Q: The target is a PqqD family protein from Bacillota: MKLKKDLVLRKIAGENIVVPIGKLSQISPMMQITDSTAWLWEQMKDEDFTEDSLVQKVMQHFSGVTQEQAQKDIHDFLDLLDKNYMLENGRPEPKVGVAKIKLTKEQAKMIEKGKK

The starting binder is an antibody Fv: VH: EVQLLESGGGLVQPGGSLRLSCAASGFTFDDHRMSWVRQAPGKGLEWVSSISLGGGIKYYADSVKGRFTISRDNSKNTLYLQMNSLRAEDTAVYYCARFRWGIVKNKYDKPVWGQGTTVTVSS VL: QAVLTQPASLSASPGASASLTCTLRSGINVGQYGIYWYQQKPGSPPQYLLRYASDSDKQQGSGVPSRFSGSKDASANAGILLISGLQSEDEADYYCMIYYSSAWVFGGGTKLTVL

Modelled complex:
Amino acid sequence: MKLKKDLVLRKIAGENIVVPIGKLSQISPMMQITDSTAWLWEQMKDEDFTEDSLVQKVMQHFSGVTQEQAQKDIHDFLDLLDKNYMLENGRPEPKVGVAKIKLTKEQAKMIEKGKK
Amino acid sequence: EVQLLESGGGLVQPGGSLRLSCAASGFTFDDHRMSWVRQAPGKGLEWVSSISLGGGIKYYADSVKGRFTISRDNSKNTLYLQMNSLRAEDTAVYYCARFRWGIVKNKYDKPVWGQGTTVTVSS
Amino acid sequence: QAVLTQPASLSASPGASASLTCTLRSGINVGQYGIYWYQQKPGSPPQYLLRYASDSDKQQGSGVPSRFSGSKDASANAGILLISGLQSEDEADYYCMIYYSSAWVFGGGTKLTVL
């Protein structure tokens, strides 16, 4: 798996925001992430990863995290990325005319819960 | 009530193809990873494949890689398993399943199994 | 090397207790995983019983009696399903499951006979 290149992580008003640029901005929403998730983003940027490789990085970097908890956190984050069209060779992108606004009620709810 | 209903099973010759469907109801389908699990006659449970909420992340058991394709249509609340190059050892009851892990920290999301659909691969 | 190992069969008397084990492969620590348990009767799909990770992180399946409980034996590297007050309807196949290496992995199952 790999992140799409047209995604930029910015710090805006003390918050970490993933910002889609170019054509991807018509499909993917802005996504607020925590400081720990921003660290994970930098591990994923410009390189191939697997669910297992990210779990290993989380287990090595953070203390007091069980394997199952790390697996769940990586699952939730990868599912969010895929749902938002942020993974190369992931979820097929919709046609431009039907995808102008992608922040749904569920995506807003997930972003809120991801603020840990 | 949460329900999963499989269909599309049947008798097929070795080398043939079959497409299984699983109709989901009673929950927000696109908030959950979905899985296929099979059980050969007189044997235990074997995980076959899983798919992410958006359908872009897919995992397969080694025994089916390159032959089976999992997919989903969230607008129809339906999970699919395309089975190609079928072999006698693929003979099983195929279950659609929702395991606990959803995108939300909801401790009330419990595993759910469908009723199963039977696939028989025989000359 | 199987990821999860269960004994093929177990027998116990009505009213007694049965302790079903699910042993993880050496190198996979039971303390790191939630253990899922399923009951399956002939001709039926599996039914979710419970999940146990710790006393503070566990879940009972809907309608599953409290005489079904989960625990872990760290010294044996095993998850445990305890069934107390055995009834004849508890005669079934029992499977454990974990999420491991991007896959859901099942044990081989234990056939419980109530005599």

How does it sit on the target?

A: Every structure and outcome here is computed, and none is measured. Numbering runs sequentially along each chain.

Heavy-chain Arg33 forms salt bridges with target Glu51 and Asp79. CDR-H2 hydrogen-bonds to target Asp82, while heavy-chain Trp101 lies against the same helix. The light chain meets target Gln67 and Glu68 through CDR-L1, and Glu51 and Asp52 through CDR-L3.

Q: How does heavy-chain Gly54Asp alter recognition of the target?

A: Predicted recognition worsens sharply. This CDR-H2 glycine only grazes target Asp82 and Arg91, and the variant has no reliable pose. Repulsion between the new carboxylate and Asp82 is a plausible cause.

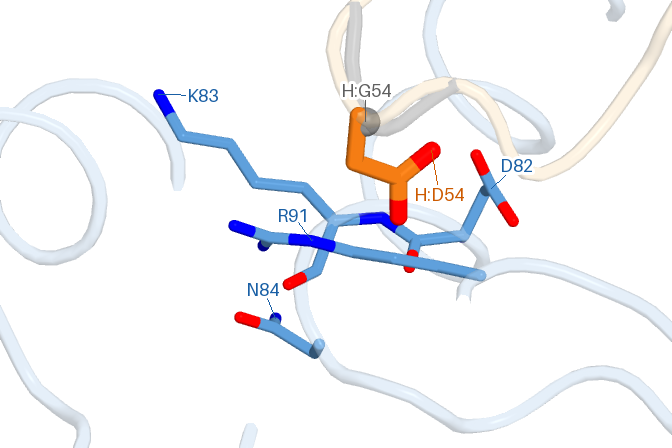
Heavy-chain Gly54Asp is overlaid on the earlier pose, with the old residue gray, the new one orange, and target Asp82, Lys83 and Arg91 blue. Dashes in these pictures mark polar contacts in a single prediction; the description keeps to bonds found in a majority of the models.

Q: True or false: heavy-chain Gly56Met + light-chain Tyr33Phe would boost affinity.

A: False; predicted affinity falls steeply. The glycine's backbone hydrogen-bonds to target Asp82, and the tyrosine rests against target Gln67. The variant cannot be placed with confidence, and this step does not separate the two changes.

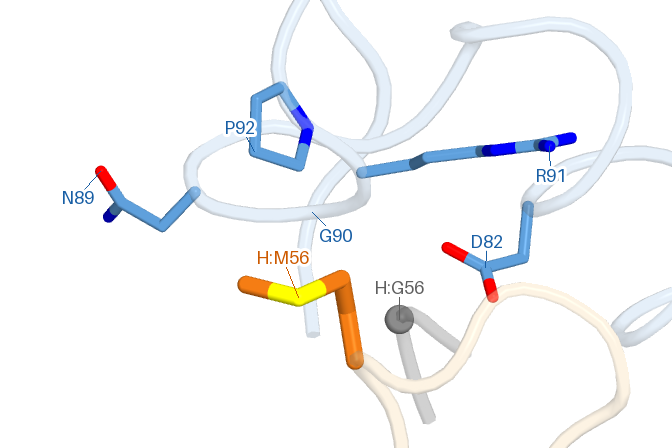
Heavy-chain Gly56Met is shown near target Asp82, Asn89 and Arg91.

Q: Can you tell me whether light-chain Gly34Ile damages the interface?

A: Yes, binding is expected to suffer badly. This CDR-L1 glycine makes a backbone hydrogen bond to target Glu68. No dependable pose emerges with isoleucine, whose branched side chain may crowd out the glutamate.

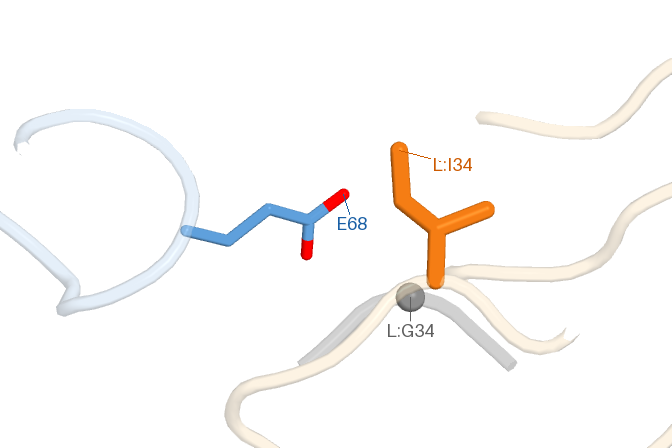
Light-chain Gly34Ile is shown with target Glu68.

Q: What does heavy-chain Gly56Lys + Trp101Asn do to recognition?

A: It is predicted to become far worse. The changes affect both the glycine that bonds to target Asp82 and the CDR-H3 ring that covers target Gln71, Lys72 and His75. The new pose is uncertain, and either crowding or lost packing could be responsible.

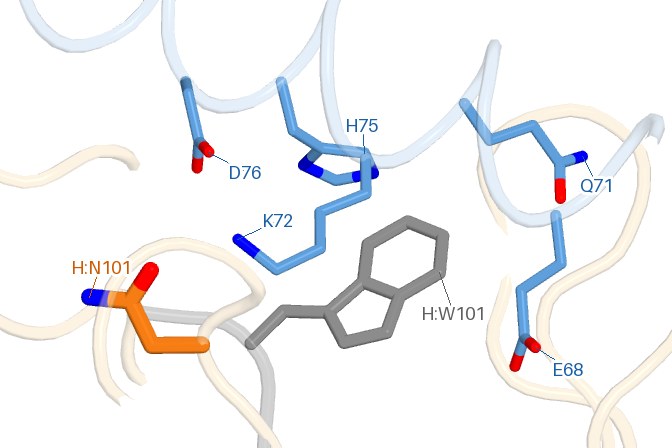
Heavy-chain Trp101Asn is overlaid on the earlier pose beside target Gln71, Lys72 and His75.

Q: True or false: heavy-chain Leu53Arg + Ile57Tyr would raise affinity.

A: False; modelled affinity drops a long way. In CDR-H2, Leu53 leans on target Asp79, and Ile57 nestles among target Met1, Leu78, Asp82 and Leu87. Arginine might seem suited to an aspartate, but the pair yields no convincing pose. Tyrosine may be too large for the isoleucine's niche, though neither change is tested alone.

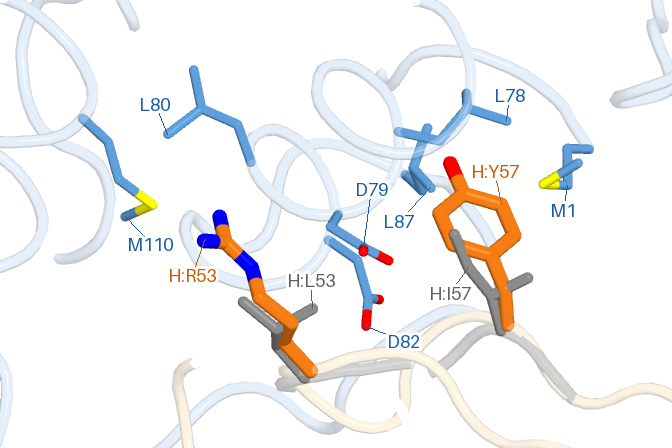
Heavy-chain Leu53Arg + Ile57Tyr is overlaid on the earlier pose near target Met1, Leu78, Asp79 and Leu87.

Q: Does heavy-chain Gly55Arg + light-chain Tyr99Leu harm the interface?

A: Yes, predicted binding suffers greatly. The glycine only brushes target Asp82, whereas the CDR-L3 tyrosine hydrogen-bonds to target Glu51 and packs against Gln71. Leucine lacks that hydroxyl, and arginine could distort CDR-H2, but the variant's placement is too uncertain to say which matters.

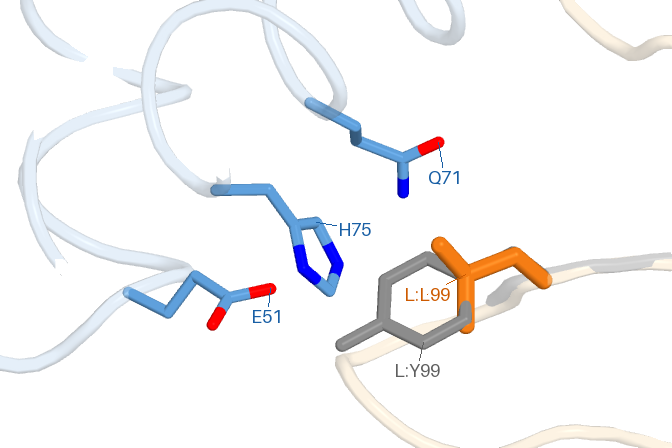
Light-chain Tyr99Leu is overlaid on the earlier pose with target Glu51, Gln71 and His75.

Q: How does heavy-chain Gly56Asp affect recognition?

A: Computed recognition is much poorer, with no trustworthy pose. Here the position is changed alone. An acidic side chain probably fits poorly where the backbone has to approach target Asp82 for a hydrogen bond.

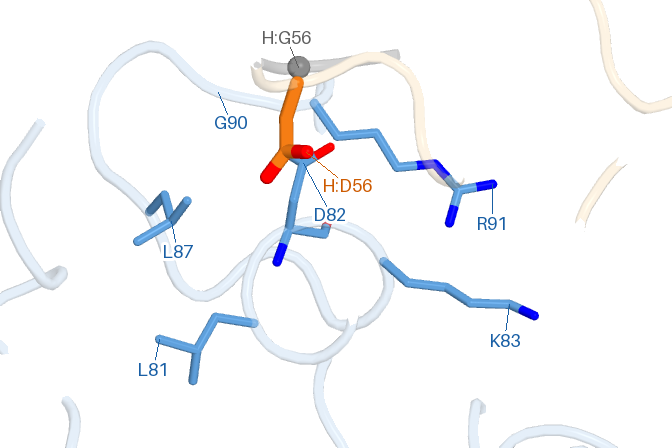
Heavy-chain Gly56Asp is overlaid on the earlier pose near target Asp82, Leu87 and Arg91.

Q: True or false: heavy-chain Gly54Leu would increase affinity.

A: False; predicted affinity stays about level. Leucine packs against target Lys83 and Arg91, where glycine offers little. However, heavy-chain Asp31 loses its salt bridge to Lys83, and heavy-chain Arg33 loses its hydrogen bond to target His75 and its packing against Asp79. Gains and losses seem to cancel, and the start remains the working design.

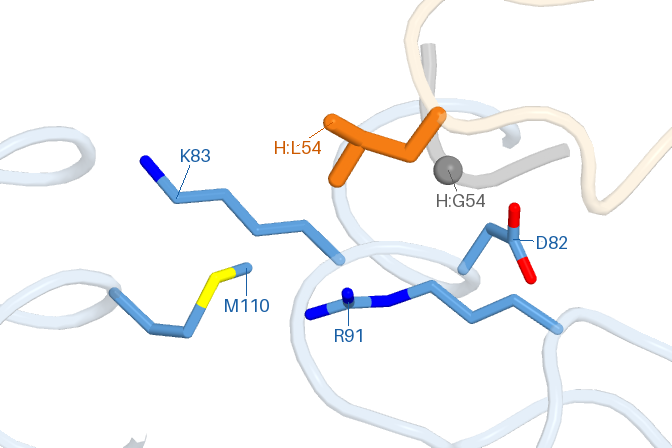
Heavy-chain Gly54Leu is shown with target Asp82, Lys83 and Arg91.

Q: Would light-chain Gly34Arg damage the interface?

A: Yes, modelled binding is far weaker. Arginine could in principle pair with target Glu68, yet no credible pose results. The close backbone contact that glycine allows may matter more than an opposite charge.

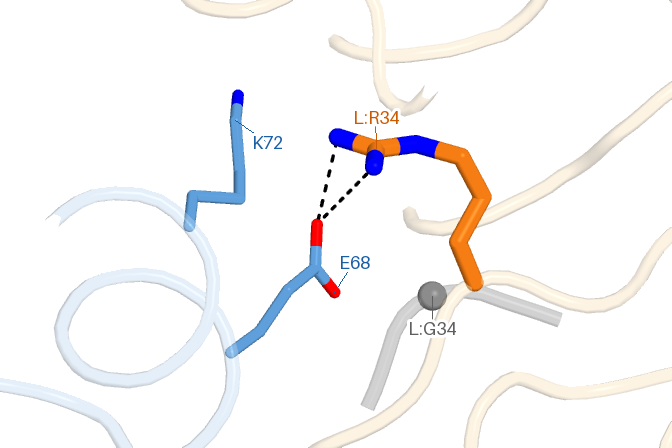
Light-chain Gly34Arg is shown near target Glu68 and Lys72.

Q: How does recognition respond to heavy-chain Gly56Trp?

A: It deteriorates severely in the prediction, and the pose is unresolved. Since neutral tryptophan fails as aspartate does, charge alone is an unlikely explanation. The backbone bond to target Asp82 probably depends on glycine's small size or conformational freedom.

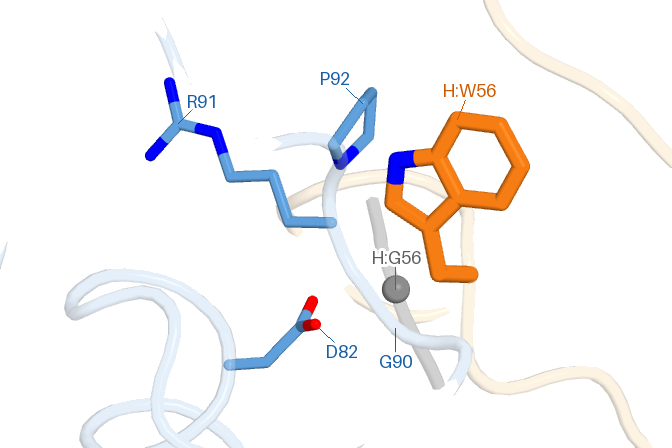
Heavy-chain Gly56Trp is shown beside target Asp82, Gly90 and Arg91.

Q: True or false: heavy-chain Gly54Ala would boost affinity.

A: True, predicted affinity goes up. Alanine turns glycine's glancing contact into packing against target Asp82, Lys83 and Arg91. A methyl group seems to fill the space without aspartate's charge or leucine's disturbance of nearby contacts. This becomes the working design.

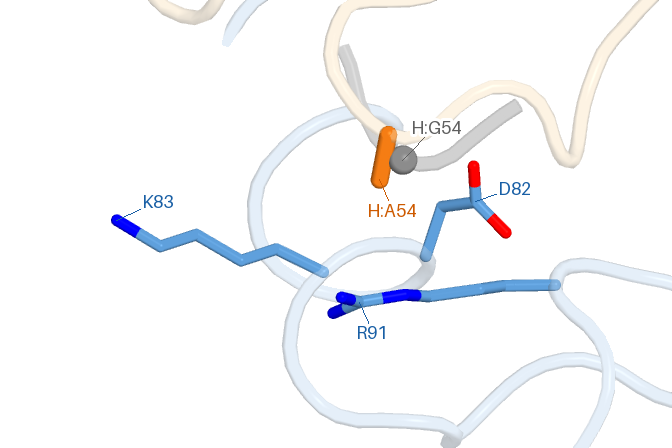
Heavy-chain Gly54Ala is shown with target Asp82, Lys83 and Arg91.

Q: Does adding heavy-chain Phe99Leu + Lys110Gly hurt the interface?

A: No, binding is expected to benefit. Neither CDR-H3 position keeps steady contact with the target before or after, but heavy-chain Arg100 gains a hydrogen bond and packing with target His75. The effect may come through loop shape, and neither change can be credited alone. Both join the working design.

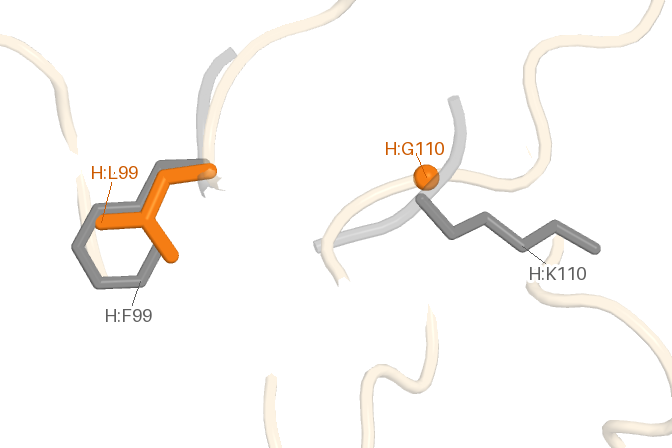
Heavy-chain Phe99Leu + Lys110Gly is shown, with no target residue close enough to draw.

Q: How does heavy-chain Trp101Leu alter recognition?

A: Predicted recognition improves. In the working design, the tryptophan now packs only against target Lys72, whereas leucine reaches Glu68, Gln71, Lys72 and His75. Light-chain Tyr36 and Ser102 gain hydrogen bonds to target Glu68 and Glu51 respectively, although heavy-chain Arg100 lets go of His75. The smaller hydrophobic side chain may let both chains settle against the target, and it is carried forward.

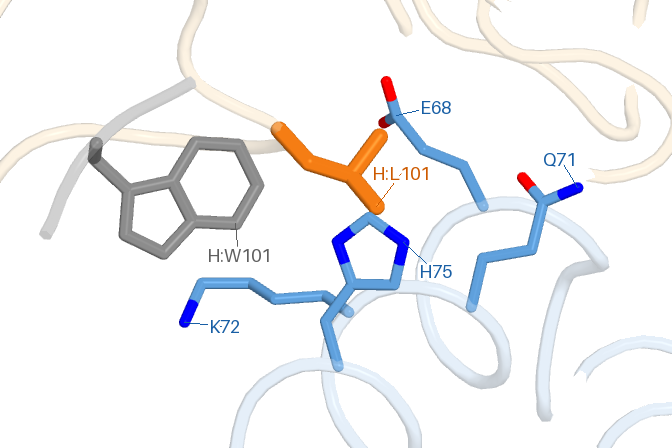
Heavy-chain Trp101Leu is shown by target Glu68, Gln71, Lys72 and His75, with the old binder overlaid on the new pose.

Q: True or false: heavy-chain Ile57Ser + light-chain Ala53Leu would strengthen binding.

A: False; computed affinity goes down. Serine gives up isoleucine's packing against target Met1, Leu78, Asp82 and Leu87, keeping only a faint touch on Met1. Heavy-chain Ser52 also loses its hydrogen bond to Asp82, and heavy-chain Arg33 and Ala54 lose some packing.

The CDR-L2 leucine packs against target Gln69, where alanine only skims Glu68, and heavy-chain Asp30 gains a salt bridge to target Arg91. Such gains apparently fall short of the losses, though the changes are not separated. Neither is kept.

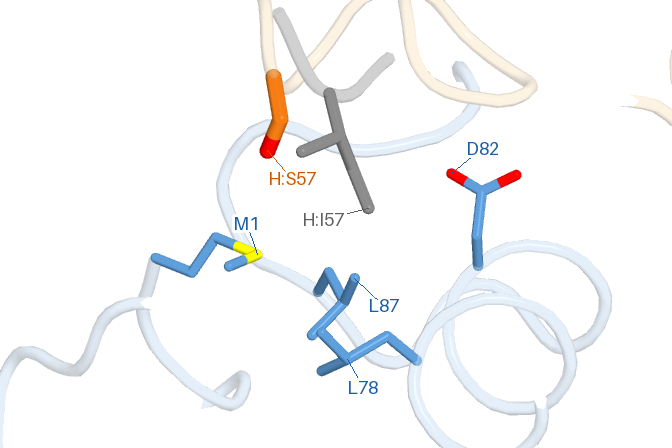
Heavy-chain Ile57Ser is shown with target Met1, Leu78, Asp82 and Leu87.

Q: Can you tell me whether light-chain Gly34Lys damages the interface?

A: Yes, predicted binding suffers heavily. Lysine does pack against target Glu68 and form a salt bridge, but these replace glycine's backbone hydrogen bond. Glu68 also loses its contacts with heavy-chain Leu101 and light-chain Tyr36, and light-chain Gln32 loses a backbone bond to target Gln67. The new charge pair seems a poor trade for that network, so glycine stays.

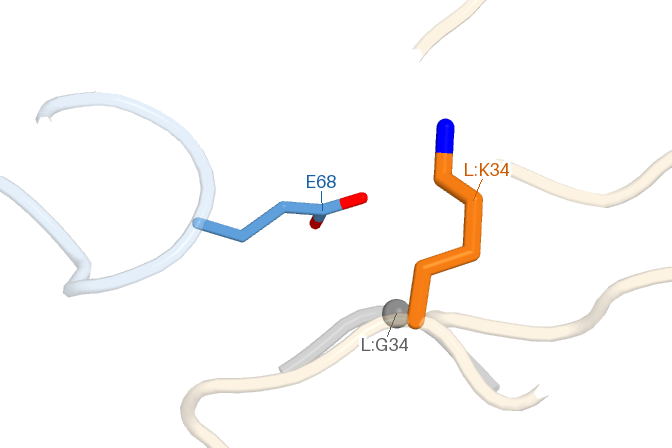
Light-chain Gly34Lys is shown with target Glu68.

Q: What happens to recognition with heavy-chain Ala54Gly + Leu99Phe?

A: It worsens in the prediction. With these starting residues restored, position 54 only grazes target Asp82, Lys83 and Arg91, and position 99 still makes no steady contact. Light-chain Tyr36, Tyr99 and Ser102 lose hydrogen bonds to target Glu68, His75 and Glu51 respectively. This fits alanine's earlier benefit but leaves the share of heavy-chain position 99 unresolved. The working design is unchanged.

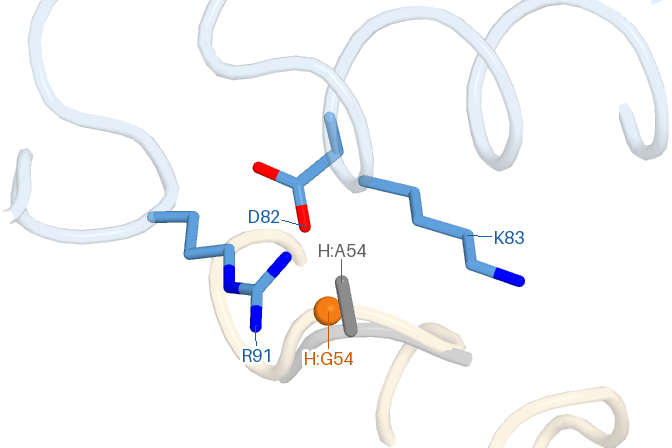
Heavy-chain Ala54Gly is shown with target Asp82, Lys83 and Arg91.

Q: Which design comes out best overall?

A: The one carrying heavy-chain Gly54Ala + Phe99Leu + Trp101Leu + Lys110Gly, with the light chain unaltered. It is predicted to bind far better than the start, through a confidently modelled interface.

Its sequence is: VH: EVQLLESGGGLVQPGGSLRLSCAASGFTFDDHRMSWVRQAPGKGLEWVSSISLAGGIKYYADSVKGRFTISRDNSKNTLYLQMNSLRAEDTAVYYCARLRLGIVKNKYDGPVWGQGTTVTVSS VL: QAVLTQPASLSASPGASASLTCTLRSGINVGQYGIYWYQQKPGSPPQYLLRYASDSDKQQGSGVPSRFSGSKDASANAGILLISGLQSEDEADYYCMIYYSSAWVFGGGTKLTVL

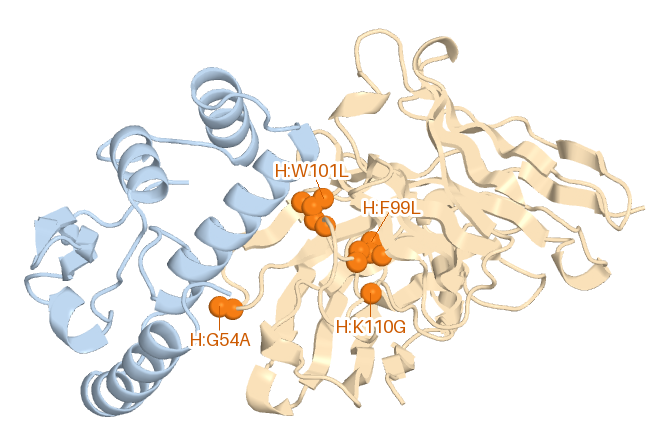
The whole complex shows the target in pale blue and the binder in pale orange, with side chains that differ from the start as orange spheres.

Q: What does this target want from a binder?

A: The predictions favor well-placed polar partners for the acidic residues on its helices. Heavy-chain Arg33 pairs with target Glu51 and Asp79, and light-chain Arg51 with Glu68. Hydroxyl groups add hydrogen bonds: heavy-chain Ser52 to target Asp82, heavy-chain Tyr59 and light-chain Tyr99 to Glu51, light-chain Tyr36 to Glu68, and light-chain Ser101 and Ser102 to Asp52.

They also favor nonpolar side chains of modest size on the heavy chain: alanine at 54, isoleucine at 57 against the target's hydrophobic patch, and leucine at 101 along the helix. Heavy-chain Leu99 and Gly110 are favored together, apparently indirectly.

They disfavor an acid at heavy-chain 54 and every replacement tried for heavy-chain Gly56 or light-chain Gly34. Where the binder's backbone itself bonds to target Asp82 or Glu68 at those positions, glycine is the preferred choice, even over a side chain of complementary charge.